# Reshaping a minibinder against a GNAT acetyltransferase

A proline, the first of an adjacent pair in a surface loop, marks this site on a GNAT family N-acetyltransferase from Nocardioides. Around it lie nonpolar side chains, acidic residues and arginines. All structures and binding outcomes here are computed predictions, and none comes from an experiment.

Target sequence: MSGARRGVRRSSATMGVMHDFHVVDPSSPPARWAMEQYFSEIGQAFGFEAGSALDDAVQAYAPPRGLFVLAGPDDEPVACGAVQFLDRDRGEIKRMWVAPWARGRGLAAALLAYLEGLIRESGRGQSLLDTNSSLTVAVSLYESRGYHRVEDYNGNADADVWFAKDLD

Starting binder sequence: DDDDDDDDDDDDERRRRIRKEIEEALKNMSVFMKAHLKYIKELAKDGPEEEVKEAMEMFEVVSRIQLRQIKRLIKKL

Backbone model:
Amino acid sequence: MSGARRGVRRSSATMGVMHDFHVVDPSSPPARWAMEQYFSEIGQAFGFEAGSALDDAVQAYAPPRGLFVLAGPDDEPVACGAVQFLDRDRGEIKRMWVAPWARGRGLAAALLAYLEGLIRESGRGQSLLDTNSSLTVAVSLYESRGYHRVEDYNGNADADVWFAKDLD
Amino acid sequence: DDDDDDDDDDDDERRRRIRKEIEEALKNMSVFMKAHLKYIKELAKDGPEEEVKEAMEMFEVVSRIQLRQIKRLIKKL
């Protein structure tokens, strides 16, 4: 006896549309808003000030130094992330944020894969990131997606764990 | 034979959203191209040759990524 009257499964193409990531101007209002959300959450957790750090971060994620990414329509962003190109071999993933109302849907994993794709597309073979070990959900995500712990590569005083992944 | 009238309205709204996304993607691409070319011009004045070369390579990569995004959106129409 089946009770699944409205159990409509979505196709993979429909799931792809729900996770549309796109590169945007990091100085644009929707990008700045998303990065403000990121700094607000991290700043409350770790005591960062978002002021001048926000302006400096926006410059770091403009071509050719980096790329900035949003998910969702620009008037309703639900996630952001960035890549900074460290050298010819390495890209660093930074500023990953998923809106609280969009969490629990695999969006963070999809964003991570998209950002890795940008690094790969740029001809770089290694993806790097740092975080704080107290962010246990983020750490679990990175480890489950093939990242391994490495030594401090960037001197970021706000991080206590560093990760790397070799890209195919 | 004509029981899809509500579907036509939903399909029109879907297409309108996609056209808006294409317009935004084109605007972003134009902004990136202008900023990127301005950066390359400044480097070309007296910047290191290696940095000019890297900036040109990245211009090609970013353009390819943005064109792929736009092409994917057009296919959804």

The 77-residue binder has an acidic N-terminal loop and two helices that face the target. Each design is made from the best so far, called the incumbent, and compared with it. Changes carry forward only when a design becomes the incumbent.

## Design 1: E24R and E50D

Binder Glu24, in helix 1, sits near the like-charged target Asp74, while Glu50, in helix 2, grazes target Arg88. What follows from reversing the first charge and shortening the second side chain?

Result: Predicted affinity is about the same, so the starting binder stays. Arg24 rests against target His22, forms a salt bridge with Asp74 and hydrogen-bonds to the Gly72 backbone. Asp50 makes no lasting contact, and binder Glu54 gains a salt bridge to target Arg124. These added contacts bring no evident benefit.

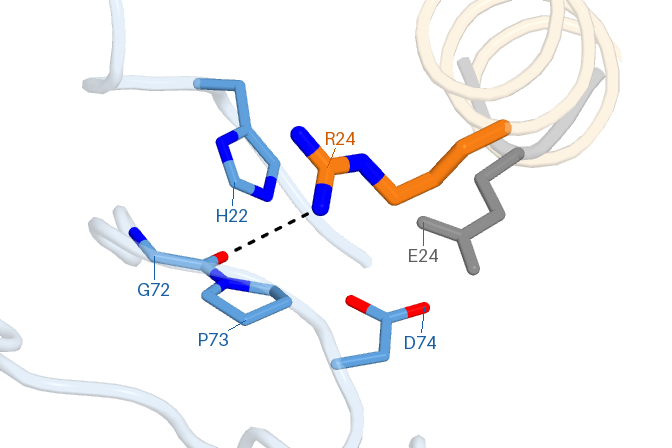
E24R beside target His22, Gly72, Pro73 and Asp74, with the old side chain gray, the new one orange and target residues blue. Here and below, any dashes link polar atoms that lie close in one sampled model; a bond that most other predictions lack is treated as absent in the text.

## Design 2: N28D and E54M

Binder Asn28, in helix 1, lies against target Val24, and Glu54, in helix 2, forms a salt bridge with target Arg88. How does the binder fare with an acid at 28 and methionine at 54?

Result: It ties with the incumbent in silico and is set aside. Asp28 keeps Val24 and hydrogen-bonds to the backbone of target Asp25, but sits near that residue's negative charge. Met54 touches Arg88 without the salt bridge. Gains and losses may cancel.

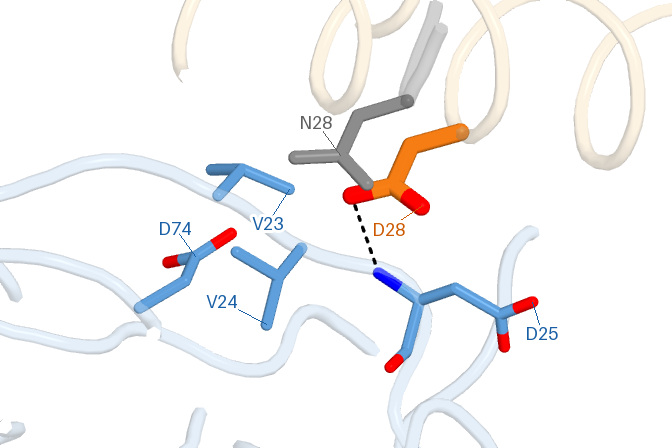
N28D with target Val23, Val24, Asp25 and Asp74.

## Design 3: E24T and N28H

Binder Glu24 neighbors target Asp74, and Asn28, a helical turn away, touches target Val24. What do threonine and histidine do in their places?

Result: Predicted binding is essentially unchanged, and neither change is kept. His28 contacts Val24 and Asp25, hydrogen-bonding to the Asp25 backbone and to Asp74, while Thr24 only brushes Asp74. This design alone cannot separate their effects.

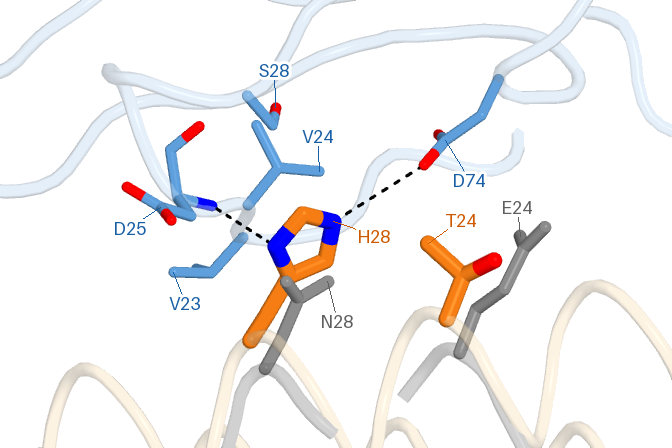
N28H and E24T with target Val23, Val24, Asp25, Ser28 and Asp74.

## Design 4: N28I, E54W and A55N

Binder Asn28 touches target Val24, Glu54 pairs with target Arg88, and Ala55 in helix 2 just reaches target Pro64. What happens with nonpolar residues at the first two positions and an amide at the third?

Result: The design underperforms in silico and is dropped. It cannot be placed reliably on the target, so its contacts are unknown. A lost salt bridge or crowding near Pro64 could contribute, but no single change can be blamed.

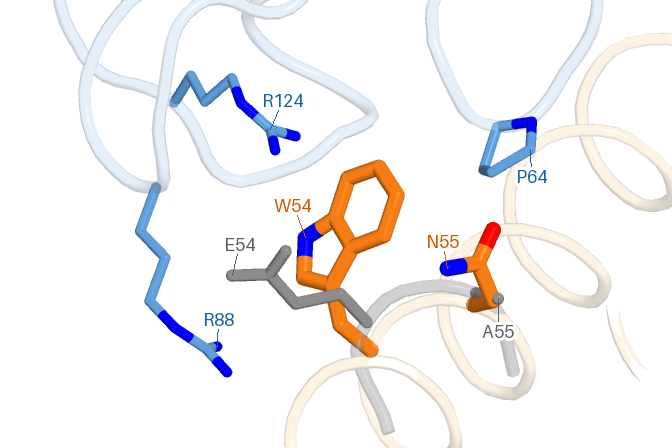
E54W and A55N, laid onto the earlier design's pose, with target Pro64, Arg88 and Arg124.

## Design 5: N28H

Binder Asn28 rests on target Val24. What does histidine do here when Glu24 is left in place?

Result: N28H is predicted to boost binding, and this design becomes the incumbent. His28 again lies against Val24 and Asp25, with hydrogen bonds to the Asp25 backbone and Asp74. Its ring probably covers more of this acidic loop without adding negative charge. By comparison, E24T appears to have offset the benefit in design 3.

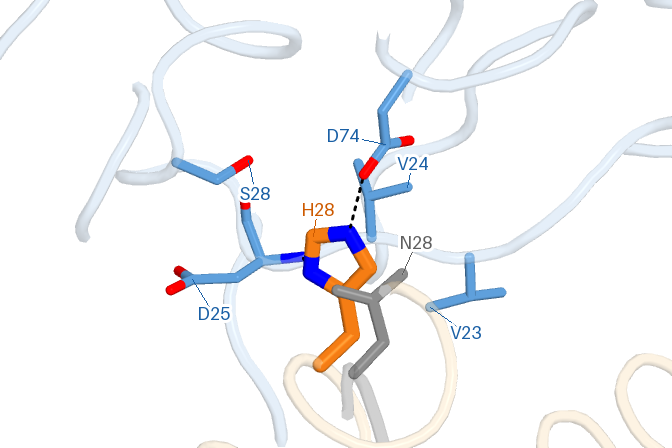
N28H with target Val23, Val24, Asp25, Ser28 and Asp74.

## Design 6: E24L

In the incumbent, binder Glu24 presses against target Asp74 despite their shared charge. How does a nonpolar leucine compare?

Result: Predicted affinity is lower, so Glu24 stays. Leu24 still touches Asp74, and helix 2 even gains contacts with target Ser122 and the Val23 backbone. A greasy side chain may be a poor neighbor for a carboxylate that favors water or polar partners.

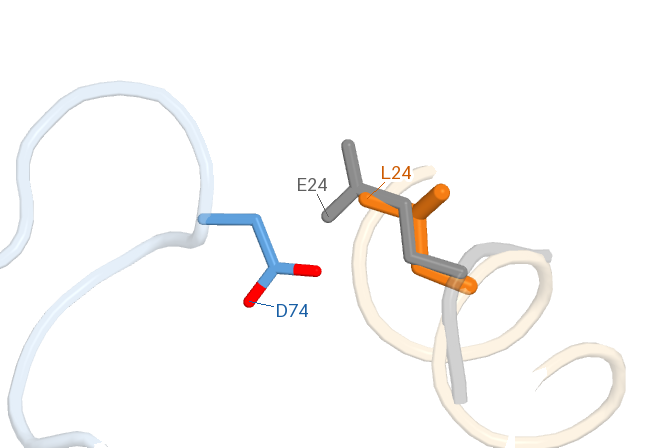
E24L with target Asp74.

## Design 7: V61Q

Binder Val61, in helix 2, nestles against Glu121 and Ser122 on a target helix. What is the effect of a longer, polar glutamine?

Result: V61Q is predicted to diminish binding sharply and is discarded. No dependable bound arrangement emerges. Compact valine plausibly fits where the helices meet, whereas glutamine would need more room and partners for its amide.

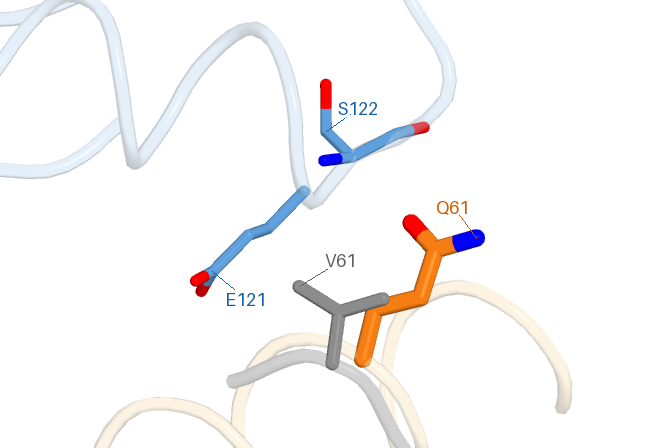
V61Q with target Glu121 and Ser122.

## Design 8: D1S, A55G and L67M

Binder Asp1 is in the N-terminal loop, and Ala55 and Leu67 are in helix 2. None touches the target consistently in the incumbent. Does changing them matter?

Result: The design is level with the incumbent in silico and is not adopted. The new residues also stay clear of the target. Binder Gln69 gains hydrogen bonds to target Tyr114 and the Val23 backbone, without apparent advantage.

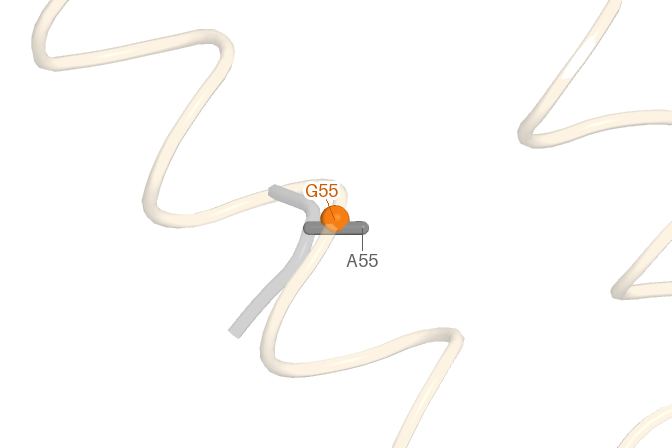
A55G, with no target residue near enough to be drawn.

## Design 9: E24N, V31A and A35G

Along binder helix 1, Glu24 touches target Asp74, Val31 touches target Asp25, and Ala35 has no regular partner. What comes of making all three smaller?

Result: Predicted affinity is higher, and all three changes enter the incumbent. Asn24 keeps the Asp74 contact, Ala31 still reaches Asp25, and Gly35 stays off the target. Binder Phe32 loses its contacts with target Val23, Val24 and Asp25. Asparagine may relieve repulsion while remaining polar and in contact, a combination that neither leucine nor threonine fully offers. Arginine offers it too, however, and brings no gain in design 1, so the other changes may matter as much.

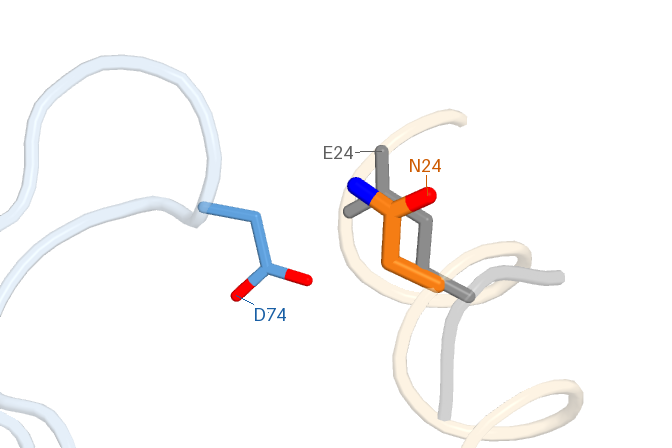
E24N with target Asp74.

## Design 10: D4V, R17Q and F32Y

Binder Phe32, in helix 1, now leans on target Pro63. Asp4 in the loop and Arg17 in helix 1 have no persistent target contacts. What if the ring gains a hydroxyl and the other two lose their charges?

Result: The design underperforms in silico by a wide margin, and the incumbent stands. Tyr32 touches target Val23 and Pro63, while Val4 and Gln17 remain unengaged. Burying a hydroxyl among nonpolar residues could be costly, though losing a positive charge opposite an acidic target may also count.

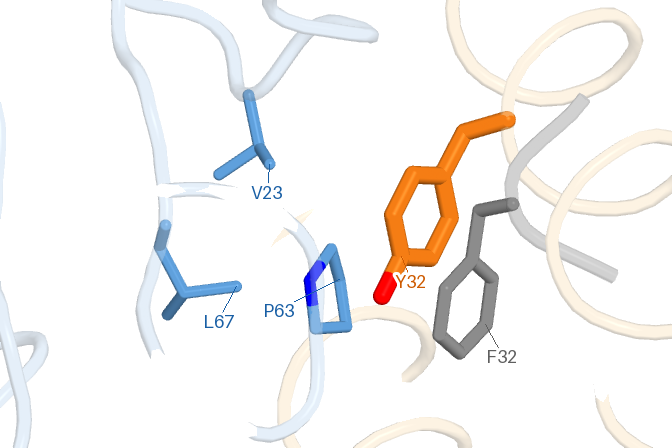
F32Y with target Val23, Pro63 and Leu67.

## Design 11: D3L, E54Q and V61S

Binder Asp3, in the loop, has no stable partner. Glu54 forms salt bridges with target Arg88 and Arg124, and Val61 meets target Glu121 and Ser122. How do leucine, glutamine and serine fare in these places?

Result: Predicted affinity is far lower, and the changes are dropped. The binder's placement is too uncertain to assign contacts. Glutamine cannot form the salt bridges, and serine offers less nonpolar surface than valine. Design 7 makes position 61 a likely contributor, although its effect is not isolated here.

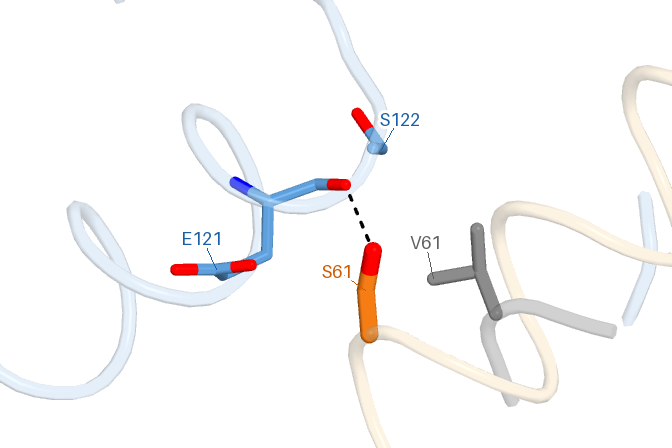
V61S with target Glu121 and Ser122.

## Design 12: E50D

Binder Glu50 forms a salt bridge with target Arg88 in the incumbent. What does shortening it by one carbon do?

Result: Predicted binding holds about steady, and Glu50 is retained. The binder shifts, Asp50 keeps the salt bridge, and binder Met58 gains contact with target Ser122. Either acid seems able to reach the flexible arginine.

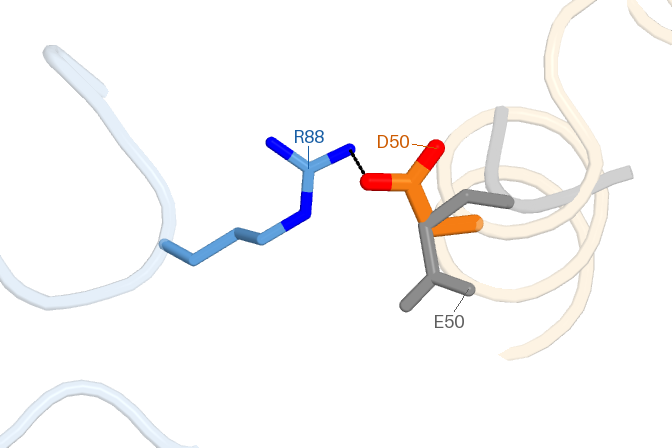
E50D with target Arg88.

## Design 13: R64P

Binder Arg64, within helix 2, pairs with target Glu121 in a salt bridge. What happens when proline takes its place?

Result: The change is predicted to diminish binding, so Arg64 remains. Pro64 has no sustained contact with the target. The lost charge pair is a likely cause, and proline may also distort the helix because it lacks a backbone amide hydrogen.

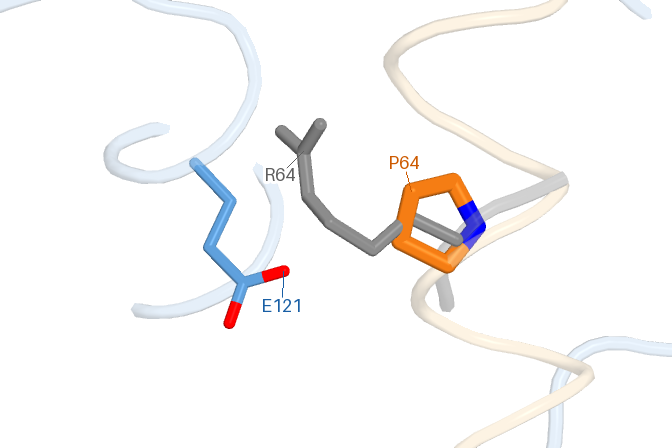
R64P with target Glu121.

## Design 14: H28Y

Binder His28 touches target Val24 and hydrogen-bonds to Asp74 and the Asp25 backbone. How does the larger ring of tyrosine compare?

Result: This design outperforms the incumbent in silico and replaces it. The binder repositions, and Tyr28 lies across target Val24, Asp25, Pro26 and Pro63 without histidine's hydrogen bonds. Binder Asn24, Ala31 and His36 give up contacts, while Glu21 meets target Asp74 and Gln69 bonds to the target Val23 backbone. Aromatic rings sit well against prolines, and this broader packing probably outweighs the losses.

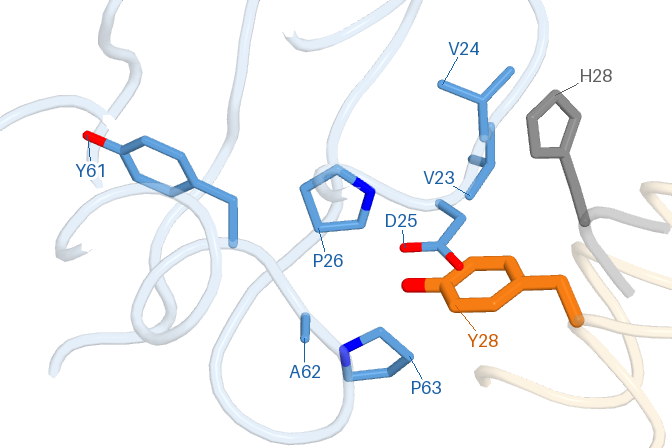
H28Y with target Val23, Val24, Asp25, Pro26, Tyr61, Ala62 and Pro63.

## Design 15: D2G

Binder Asp2 lies in the N-terminal loop, with no settled target contact. Does glycine make a difference?

Result: Predicted affinity hardly moves, and the incumbent is kept. Gly2 is likewise unengaged. Binder Glu54 loses its salt bridge to target Arg88, which suggests that this particular pairing is dispensable here.

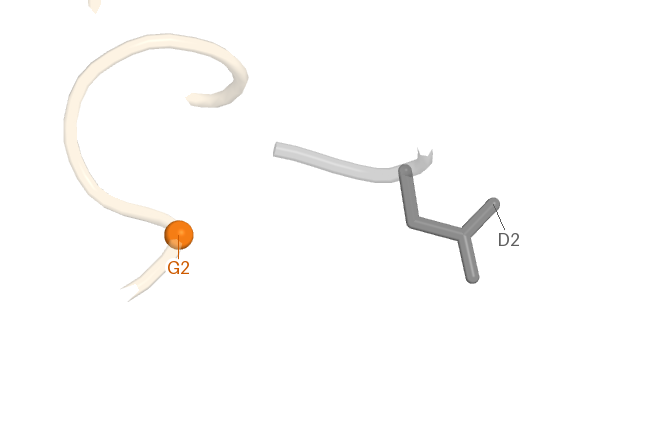
D2G, with the old binder laid onto the new pose and no target residue near enough to be drawn.

## Design 16: D4I and Y28F

Binder Asp4 stays off the target, while Tyr28 covers target Val24, Asp25, Pro26 and Pro63. What follows from putting isoleucine in the loop and removing the ring's hydroxyl?

Result: Together the changes are predicted to boost binding, and both are kept. Phe28 has the same partners as tyrosine, Ile4 finds none, and binder Phe32 gains contact with target Pro64. A wholly nonpolar ring may suit the prolines better, although a contribution from D4I cannot be excluded.

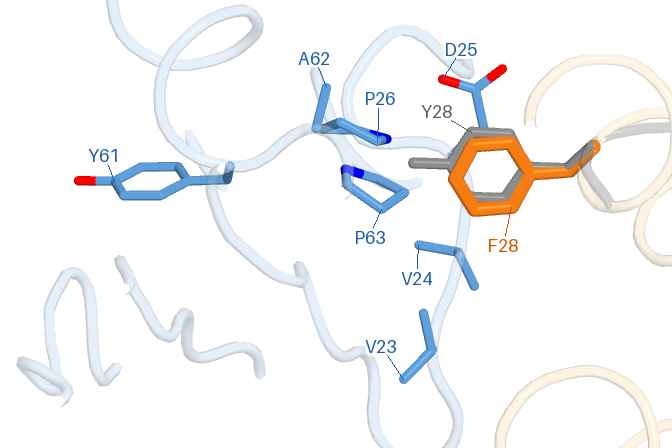
Y28F with target Val23, Val24, Asp25, Pro26, Tyr61, Ala62 and Pro63.

## The combined changes: D4I, E24N, N28F, V31A and A35G

Design 16 is the best overall. Its predicted affinity is far higher than the starting binder's, and its interface is modelled with confidence.

Final binder sequence: DDDIDDDDDDDDERRRRIRKEIENALKFMSAFMKGHLKYIKELAKDGPEEEVKEAMEMFEVVSRIQLRQIKRLIKKL

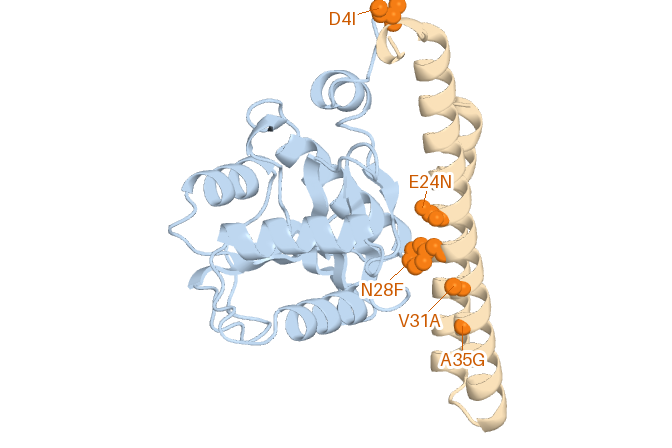
The final complex, with the target pale blue, the binder pale orange and side chains that differ from the start as orange spheres.

## What this target wants from a binder

The predictions favor an aromatic ring at binder position 28, spread over target Val24, Asp25, Pro26 and Pro63. Binder Phe32, His36, Met58 and Val62 extend the packing around target Pro63 and Pro64. Compact Val61 and nonpolar Ile65 meet the target helix bearing Leu118, Glu121 and Ser122.

Complementary charges surround this core. Binder Arg64 and Arg68 pair with target Glu121, Glu54 and Glu57 with target Arg88, Arg17 with target Asp75, and Lys76 with target Asp20. Binder Gln69 and Arg72 hydrogen-bond to the backbone of a target strand. Of these polar residues, only Arg64 is tested alone.

The predictions argue against polar residues at 61, proline at 64, leucine at 24 and, less certainly, tyrosine at 32. Extra salt bridges or hydrogen bonds do not reliably help. The clearest predicted gains come from aromatic packing on the target's proline-bearing loops, with the contacts of helix 2 preserved.